The starting design was a 65-residue minibinder that laid two helices against its target, a nuclear transport factor 2 family protein from Alcaligenaceae.

Target: MMTTTSHFDCLEVVYGFFDALDTNAHDRALALFAEDGVWERQGKALEGHAAIKAALDARSPQRRTFHAILNPVVSLRGENQATVRFYLMAYEAHLDQDTPQPLAPIGIRRCEDRLVHDGQAWRIARKSSQAHLPAGR

Starting binder: GIELNEEDRRQIALLVRHYERSLERIDEYGPSPAADEISDLLRGEVVYQIRRVLRRAAERQAARA

Backbone model:
Amino acid sequence: MMTTTSHFDCLEVVYGFFDALDTNAHDRALALFAEDGVWERQGKALEGHAAIKAALDARSPQRRTFHAILNPVVSLRGENQATVRFYLMAYEAHLDQDTPQPLAPIGIRRCEDRLVHDGQAWRIARKSSQAHLPAGR
Amino acid sequence: GIELNEEDRRQIALLVRHYERSLERIDEYGPSPAADEISDLLRGEVVYQIRRVLRRAAERQAARA
Repeated sequence: MMTTTSHFDCLEVVYGFFDALDTNAHDRALALFAEDGVWERQGKALEGHAAIKAALDARSPQRRTFHAILNPVVSLRGENQATVRFYLMAYEAHLDQDTPQPLAPIGIRRCEDRLVHDGQAWRIARKSSQAHLPAGR
Repeated sequence: GIELNEEDRRQIALLVRHYERSLERIDEYGPSPAADEISDLLRGEVVYQIRRVLRRAAERQAARA
């Protein structure tokens, strides 16, 4: 059985997405989604690569972010499905402006990624989150 | 002591590389209370995850007895 390998492969997808997002590697972030994957953001569901790509491309290159993933728990379901639940501490900075703003917390979110294995790799089928604590509390 | 297999070693290496890469990216933002907070949280998280790998290895070793 490759259960332990699948556990960390699923974590690597979650880590990889936020690394890609925080380094503005939008093609890499997009590739982690299944073709029909869904990204739930700001009360909206972005369905499929076209919608997700548009949202990624709309990010300001001057907005610098860091996402810290805490206490992830992977639940494997059969050979080709998984969920990863985690807390996400989000931070942003505005370093390329006349009055630079250093890294500061945006808030804490409670997150769930549903993953599917497509025969070659684990992909994000649905990424969702809920606000947990606002920044500055 | 605890015996690690190839997969355990790969998983630990991945966790350490993720932690080190994260610290490098934090340095790009300069010093701040947030940077200190993130560094502390990531240190705790990487230790927690490595301890899970070690615990599973110990359980696997005990099950062979």

The binder's first helix ran past the target's Phe8 and Tyr15 toward Phe66, with Arg25 and Glu28 forming salt bridges along the way. Its second helix covered the strands carrying target Leu70, Met89 and Tyr91. Every structure and outcome here is a computational prediction of the interface, not a measurement. Each mutant was compared with the parent, the best design up to that point.

A35S/L41Q made the modelled interaction far weaker. Binder Leu41 had rested against target Leu70 and Met89, while Ala35 had no steady partner. A polar glutamine may suit that greasy patch poorly, but the mutant could not be placed reliably and the two mutations were not separated.

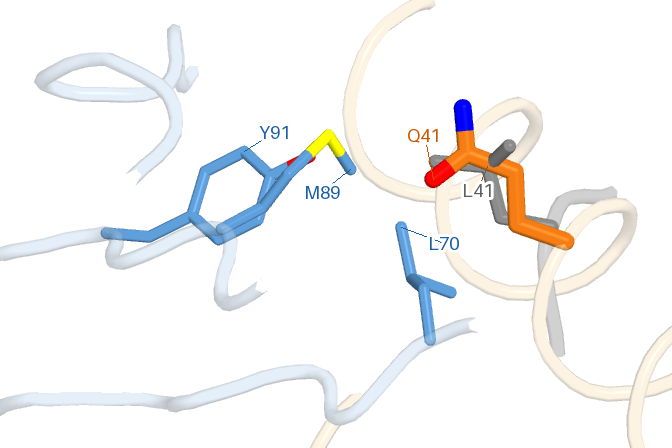
L41Q beside target Leu70, Met89 and Tyr91, with the old side chain gray, the new one orange and target residues blue. Only one of the repeated predictions is pictured each time, with dashes for its possible hydrogen bonds; the text counts only contacts that most of the models share.

V53T was predicted to impair binding. Neither residue at this second-helix position kept hold of the target, though elsewhere binder Leu42 lost target Phe66 and Ser22 gained it. The cause was unclear and possibly indirect.

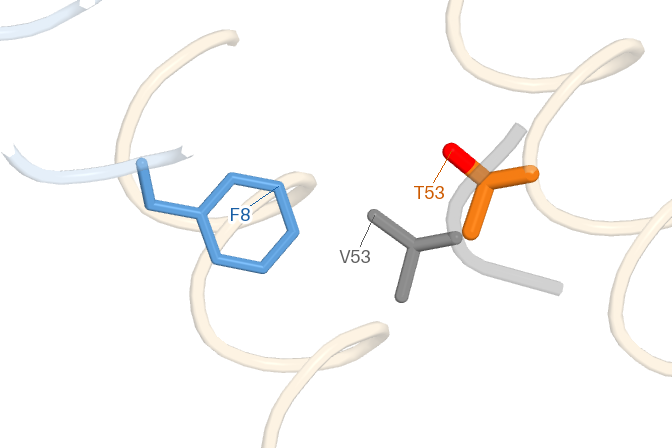
V53T, with target Phe8.

The calculation disfavored E37Q. Glutamine kept the hydrogen bond that this second-helix glutamate had made to target Tyr91, so the contacts offered no explanation. The missing negative charge may have mattered.

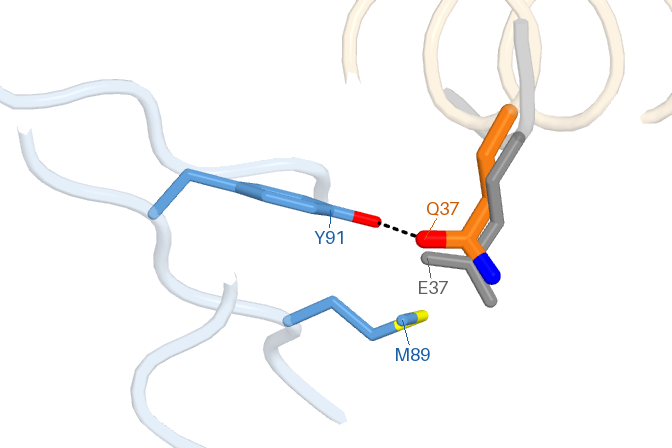
E37Q near target Met89 and Tyr91.

With Y29F, the modelled interaction got stronger, and this mutant became the parent. At the end of the first helix, tyrosine had lain against target Arg64, Ala93, Leu95 and Leu103 and hydrogen-bonded to the Thr65 backbone. Phenylalanine gave up that bond and Leu95 but reached Phe66. A ring without a hydroxyl apparently settled better into this largely nonpolar pocket.

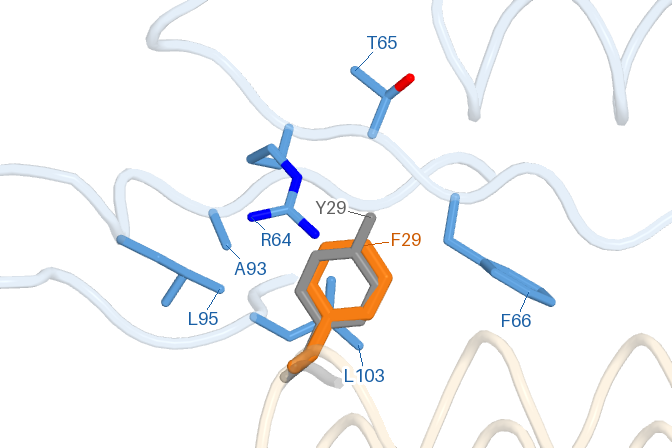
Y29F among target Arg64, Thr65, Phe66, Ala93, Leu95 and Leu103.

I26V/E37A was predicted to impair binding severely. The smaller valine still touched target Phe66, but alanine could not hydrogen-bond to Tyr91, and binder Ala34 lost that ring too. A looser hold on Tyr91 was a plausible cause, although trimming position 26 could also have contributed.

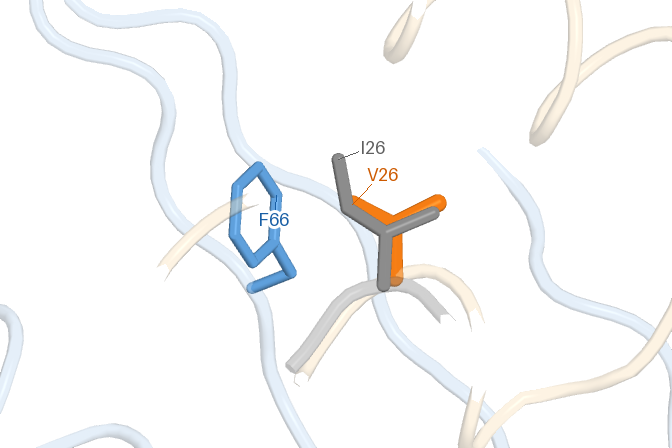
I26V beside target Phe66.

A34P was heavily disfavored by the calculation. In the second helix, Ala34 had nestled against target Tyr91 and Leu103. Proline only grazed Leu103, and binder Glu37 lost its hydrogen bond to Tyr91. The rigid ring may have shifted how this end of the helix sat.

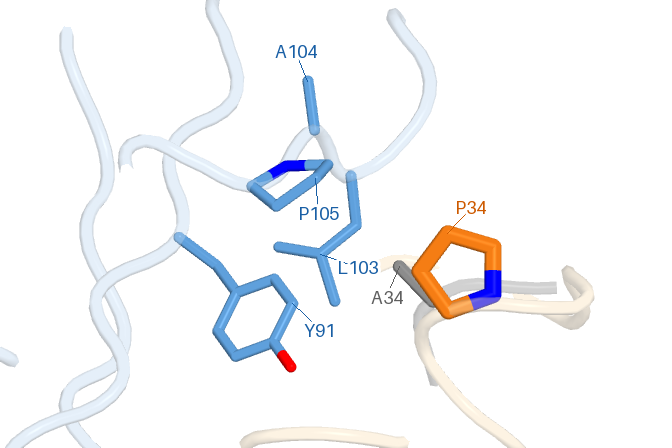
A34P near target Tyr91, Leu103, Ala104 and Pro105.

A34G weakened the modelled interaction. Without a methyl group, the residue left target Tyr91 and hardly met Leu103, and the bond from binder Glu37 disappeared again. Binder Ser32 and Pro33 found new contacts on the target's loop, evidently too little to compensate.

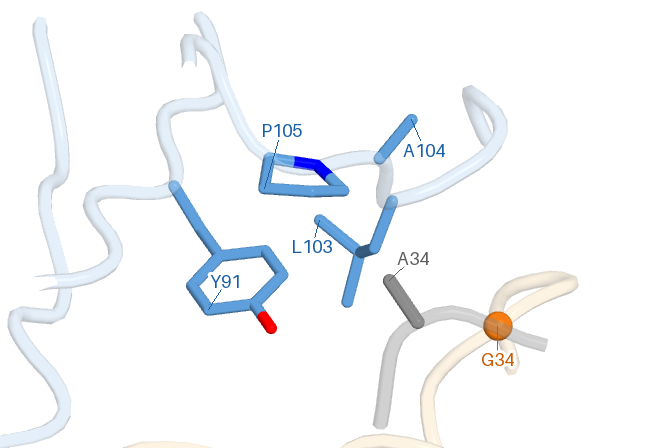
A34G with target Tyr91, Leu103, Ala104 and Pro105.

For A34W, the prediction was impaired binding. Tryptophan kept both of alanine's partners and added target Ala104 and Pro105, yet binder Glu37 once more let go of Tyr91. Extra contact did not mean a better fit, and alanine seemed to be the size that suited this spot.

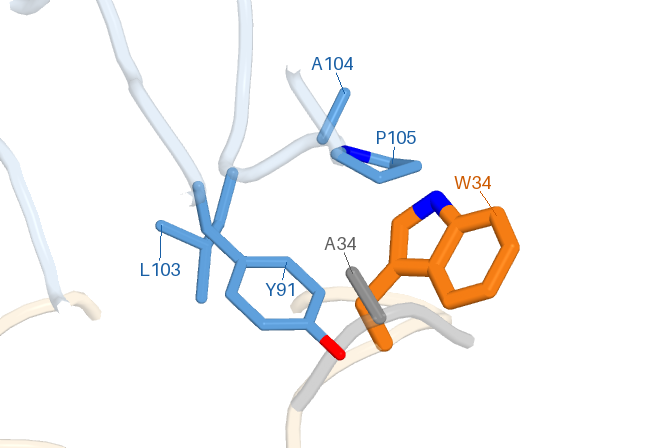
A34W alongside target Tyr91, Leu103, Ala104 and Pro105.

R25V/A35R left the modelled interaction about as strong as before, so the parent stayed. Valine kept binder position 25 against target Phe66 but surrendered the salt bridges to Asp19 and Asp22, while Arg35 found no lasting partner. Those bridges looked dispensable, unless the second mutation masked their loss.

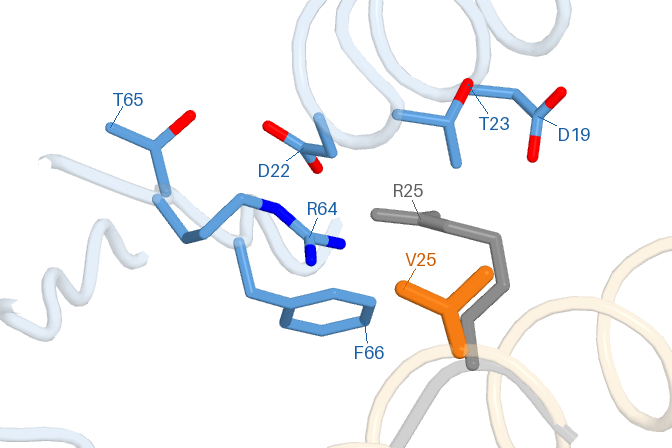
R25V near target Asp19, Asp22, Thr23 and Phe66.

Q11L was predicted to improve binding and was carried forward. Both glutamine and leucine lay against target Phe8 from early in the first helix. The likely gain was in the kind of contact, since a hydrocarbon side chain suits an aromatic face better than an amide does. Binder Ser22 also picked up target Phe66, as it had in several less successful mutants.

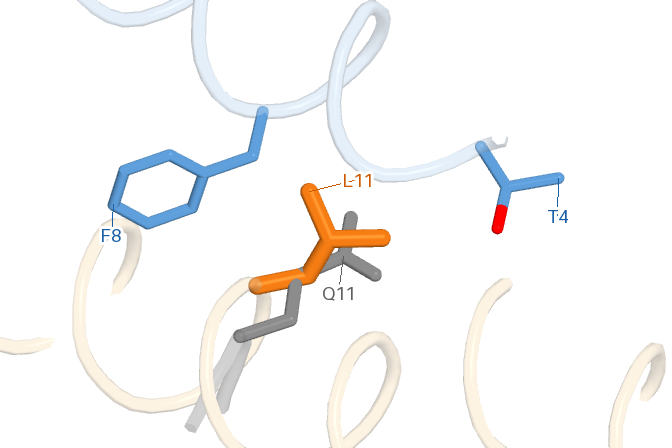
Q11L beside target Thr4 and Phe8.

The calculation strongly disfavored H18I/S22V. In the parent, these first-helix residues had touched target Tyr15 and Phe66, respectively, but the mutant yielded no trustworthy arrangement. Two branched side chains a turn apart may have crowded the interface, though neither could be blamed individually.

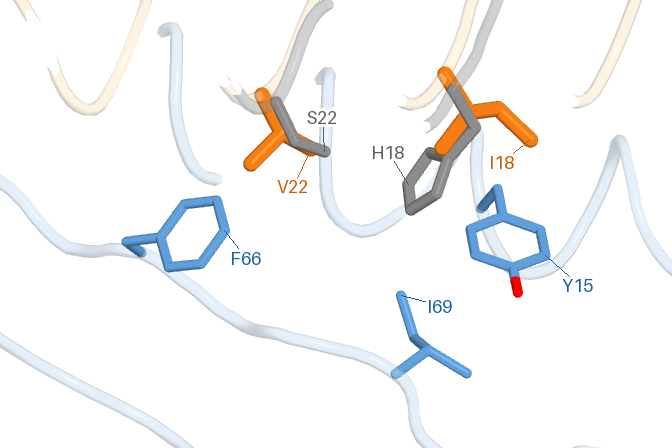
H18I/S22V with target Tyr15, Phe66 and Ile69.

R25K made no appreciable difference to predicted binding and was not kept. Lysine preserved the positive charge, both salt bridges to target Asp19 and Asp22, and the contact with Phe66, so it stood in readily for arginine.

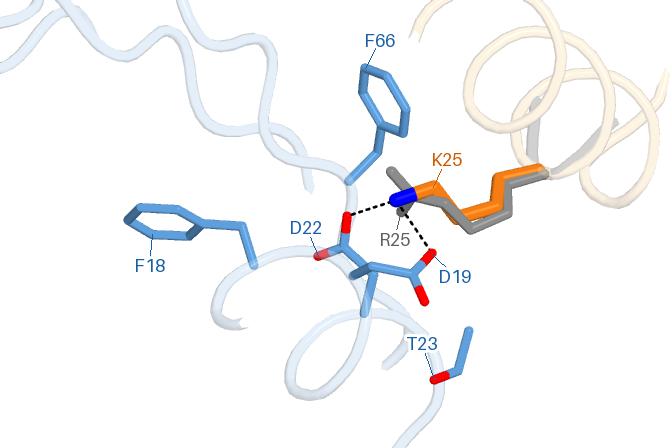
R25K among target Phe18, Asp19, Asp22, Thr23 and Phe66.

With R10Y/E28K, the modelled interaction became much weaker. Binder Arg10 had leaned on target Phe8, whereas tyrosine made no stable contact. Further along the helix, lysine replaced Glu28's salt bridge to target Arg64 with a glancing encounter between like charges. That reversal was a natural suspect, but both losses came together.

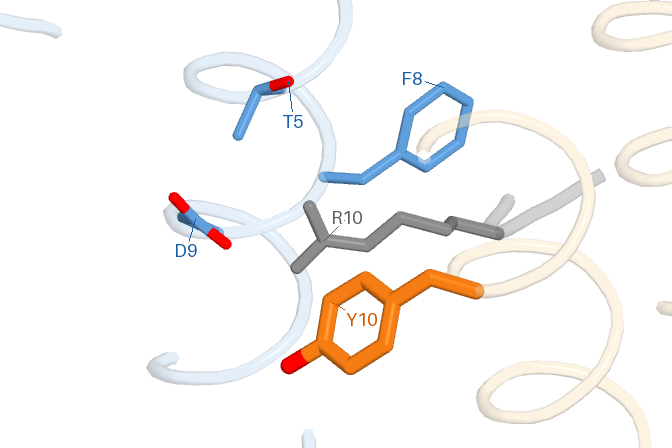
R10Y near target Thr5, Phe8 and Asp9.

L11V/E45Y was predicted to impair binding sharply. The shorter valine scarcely reached target Phe8. On the second helix, tyrosine still met target Leu70 and Asn71 but lacked Glu45's hydrogen bond to the Asn71 backbone. Either change could have loosened the binder's hold.

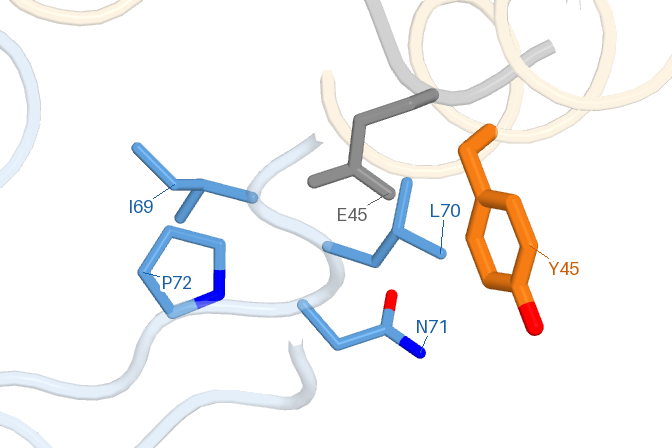
E45Y beside target Ile69, Leu70, Asn71 and Pro72.

H18V/I38L was favored by the calculation and became the new parent. Valine took over histidine's contact with target Tyr15, while leucine stayed against Phe66 and Tyr91 but no longer touched Leu103. Binder Ala34 also lost Tyr91. With no new contacts to explain the gain, a better nonpolar fit was possible, but neither mutation could be credited alone.

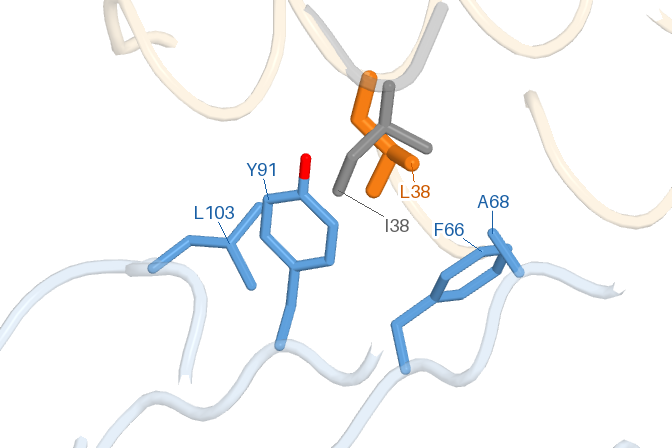
I38L with target Phe66, Ala68, Tyr91 and Leu103.

R25S/A34S gave a weaker modelled interaction. In this parent, Arg25 lay along target Asp22, Thr23 and Phe66, and serine kept only Phe66. Ser34 traded alanine's nonpolar contact with target Leu103 for a hydrogen bond to its backbone. The result fitted the earlier preference for Ala34, though the shortened side chain at 25 may have shared the cost.

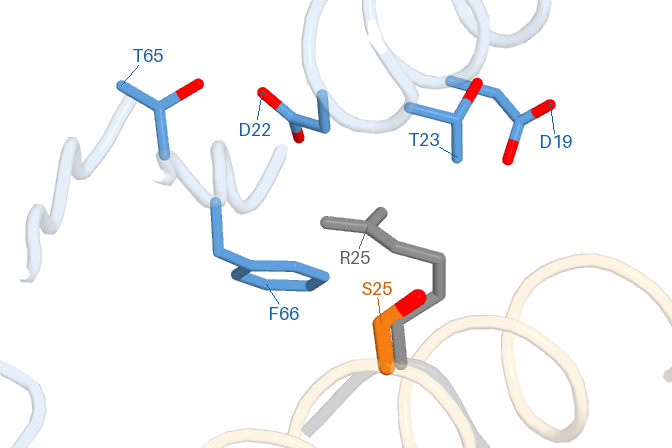
R25S near target Asp19, Asp22, Thr23 and Phe66.

On this parent, R25K again left predicted binding essentially unchanged and was set aside. Lysine formed a salt bridge with target Asp19 and kept Phe66, while losing Asp22 and Thr23. Gaining a bridge here seemed to matter as little as losing them had.

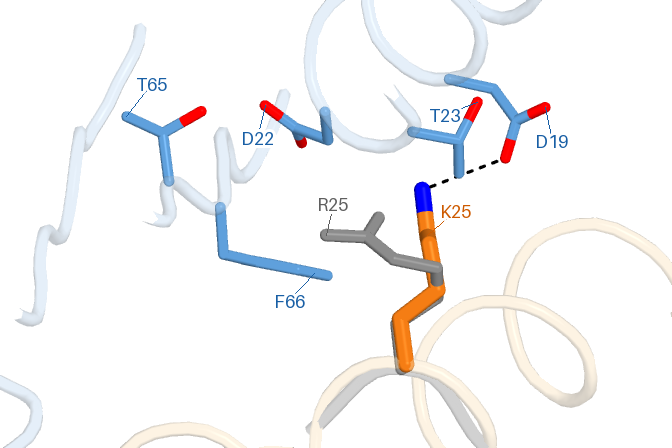
R25K beside target Asp19, Asp22, Thr23 and Phe66.

The calculation disfavored A34F/E45Q. Phenylalanine moved off target Leu103 onto Ala104 and Pro105. Glutamine kept Glu45's contacts with target Leu70 and the Asn71 backbone and added another hydrogen bond to Asn71. Bulk at position 34 was a likely cause, given the tryptophan result, but the lost charge at 45 could not be excluded.

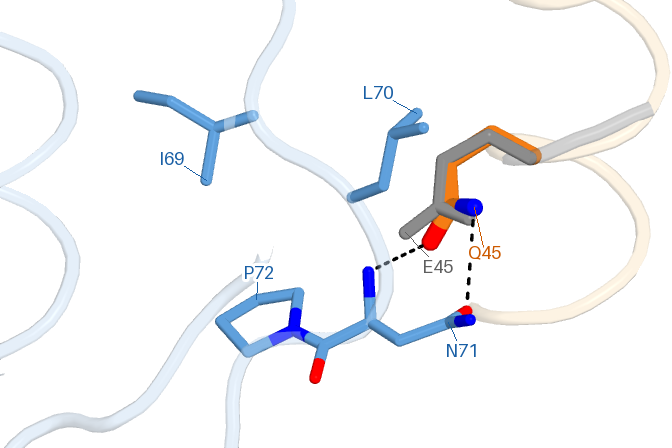
E45Q with target Ile69, Leu70, Asn71 and Pro72.

The best design overall carried Q11L/H18V/Y29F/I38L. Its interface was confidently modelled, and it was predicted to bind far better than the starting design.

Final binder: GIELNEEDRRLIALLVRVYERSLERIDEFGPSPAADELSDLLRGEVVYQIRRVLRRAAERQAARA

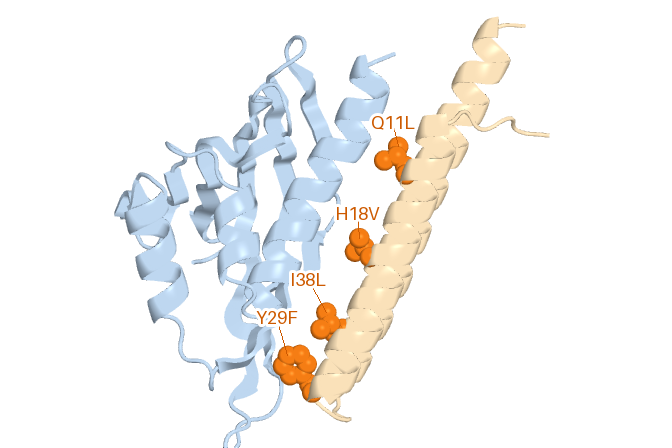
The final complex, with the target pale blue, the binder pale orange and side chains that differ from the start as orange spheres.

For this target, the predictions favor well-fitted nonpolar side chains along its exposed aromatic rings. That means leucine at binder position 11 against target Phe8, and phenylalanine at 29 in the pocket by target Phe66, Ala93 and Leu103. Valine at 18 and leucine at 38, favored as a pair, cover target Tyr15, Phe66 and Tyr91. Binder Ser22, Ile26 and Leu42 also surround Phe66, while Leu41 covers target Leu70.

Among polar residues, the predictions support keeping binder Glu28 opposite target Arg64 and Glu45 by the Asn71 backbone, although both were changed only in pairs. Glu37 was also preferred to glutamine, despite having no steady contact in the final model. Position 25 is more forgiving, accepting arginine, lysine and, in one pair, valine.

The clearest thing to avoid is replacing Ala34, where smaller, larger and more rigid residues were all disfavored. A polar residue at 41, a positive charge at 28 and the isoleucine–valine pairing at 18 and 22 also deserve caution, since each appeared in a double mutant with much weaker predicted binding.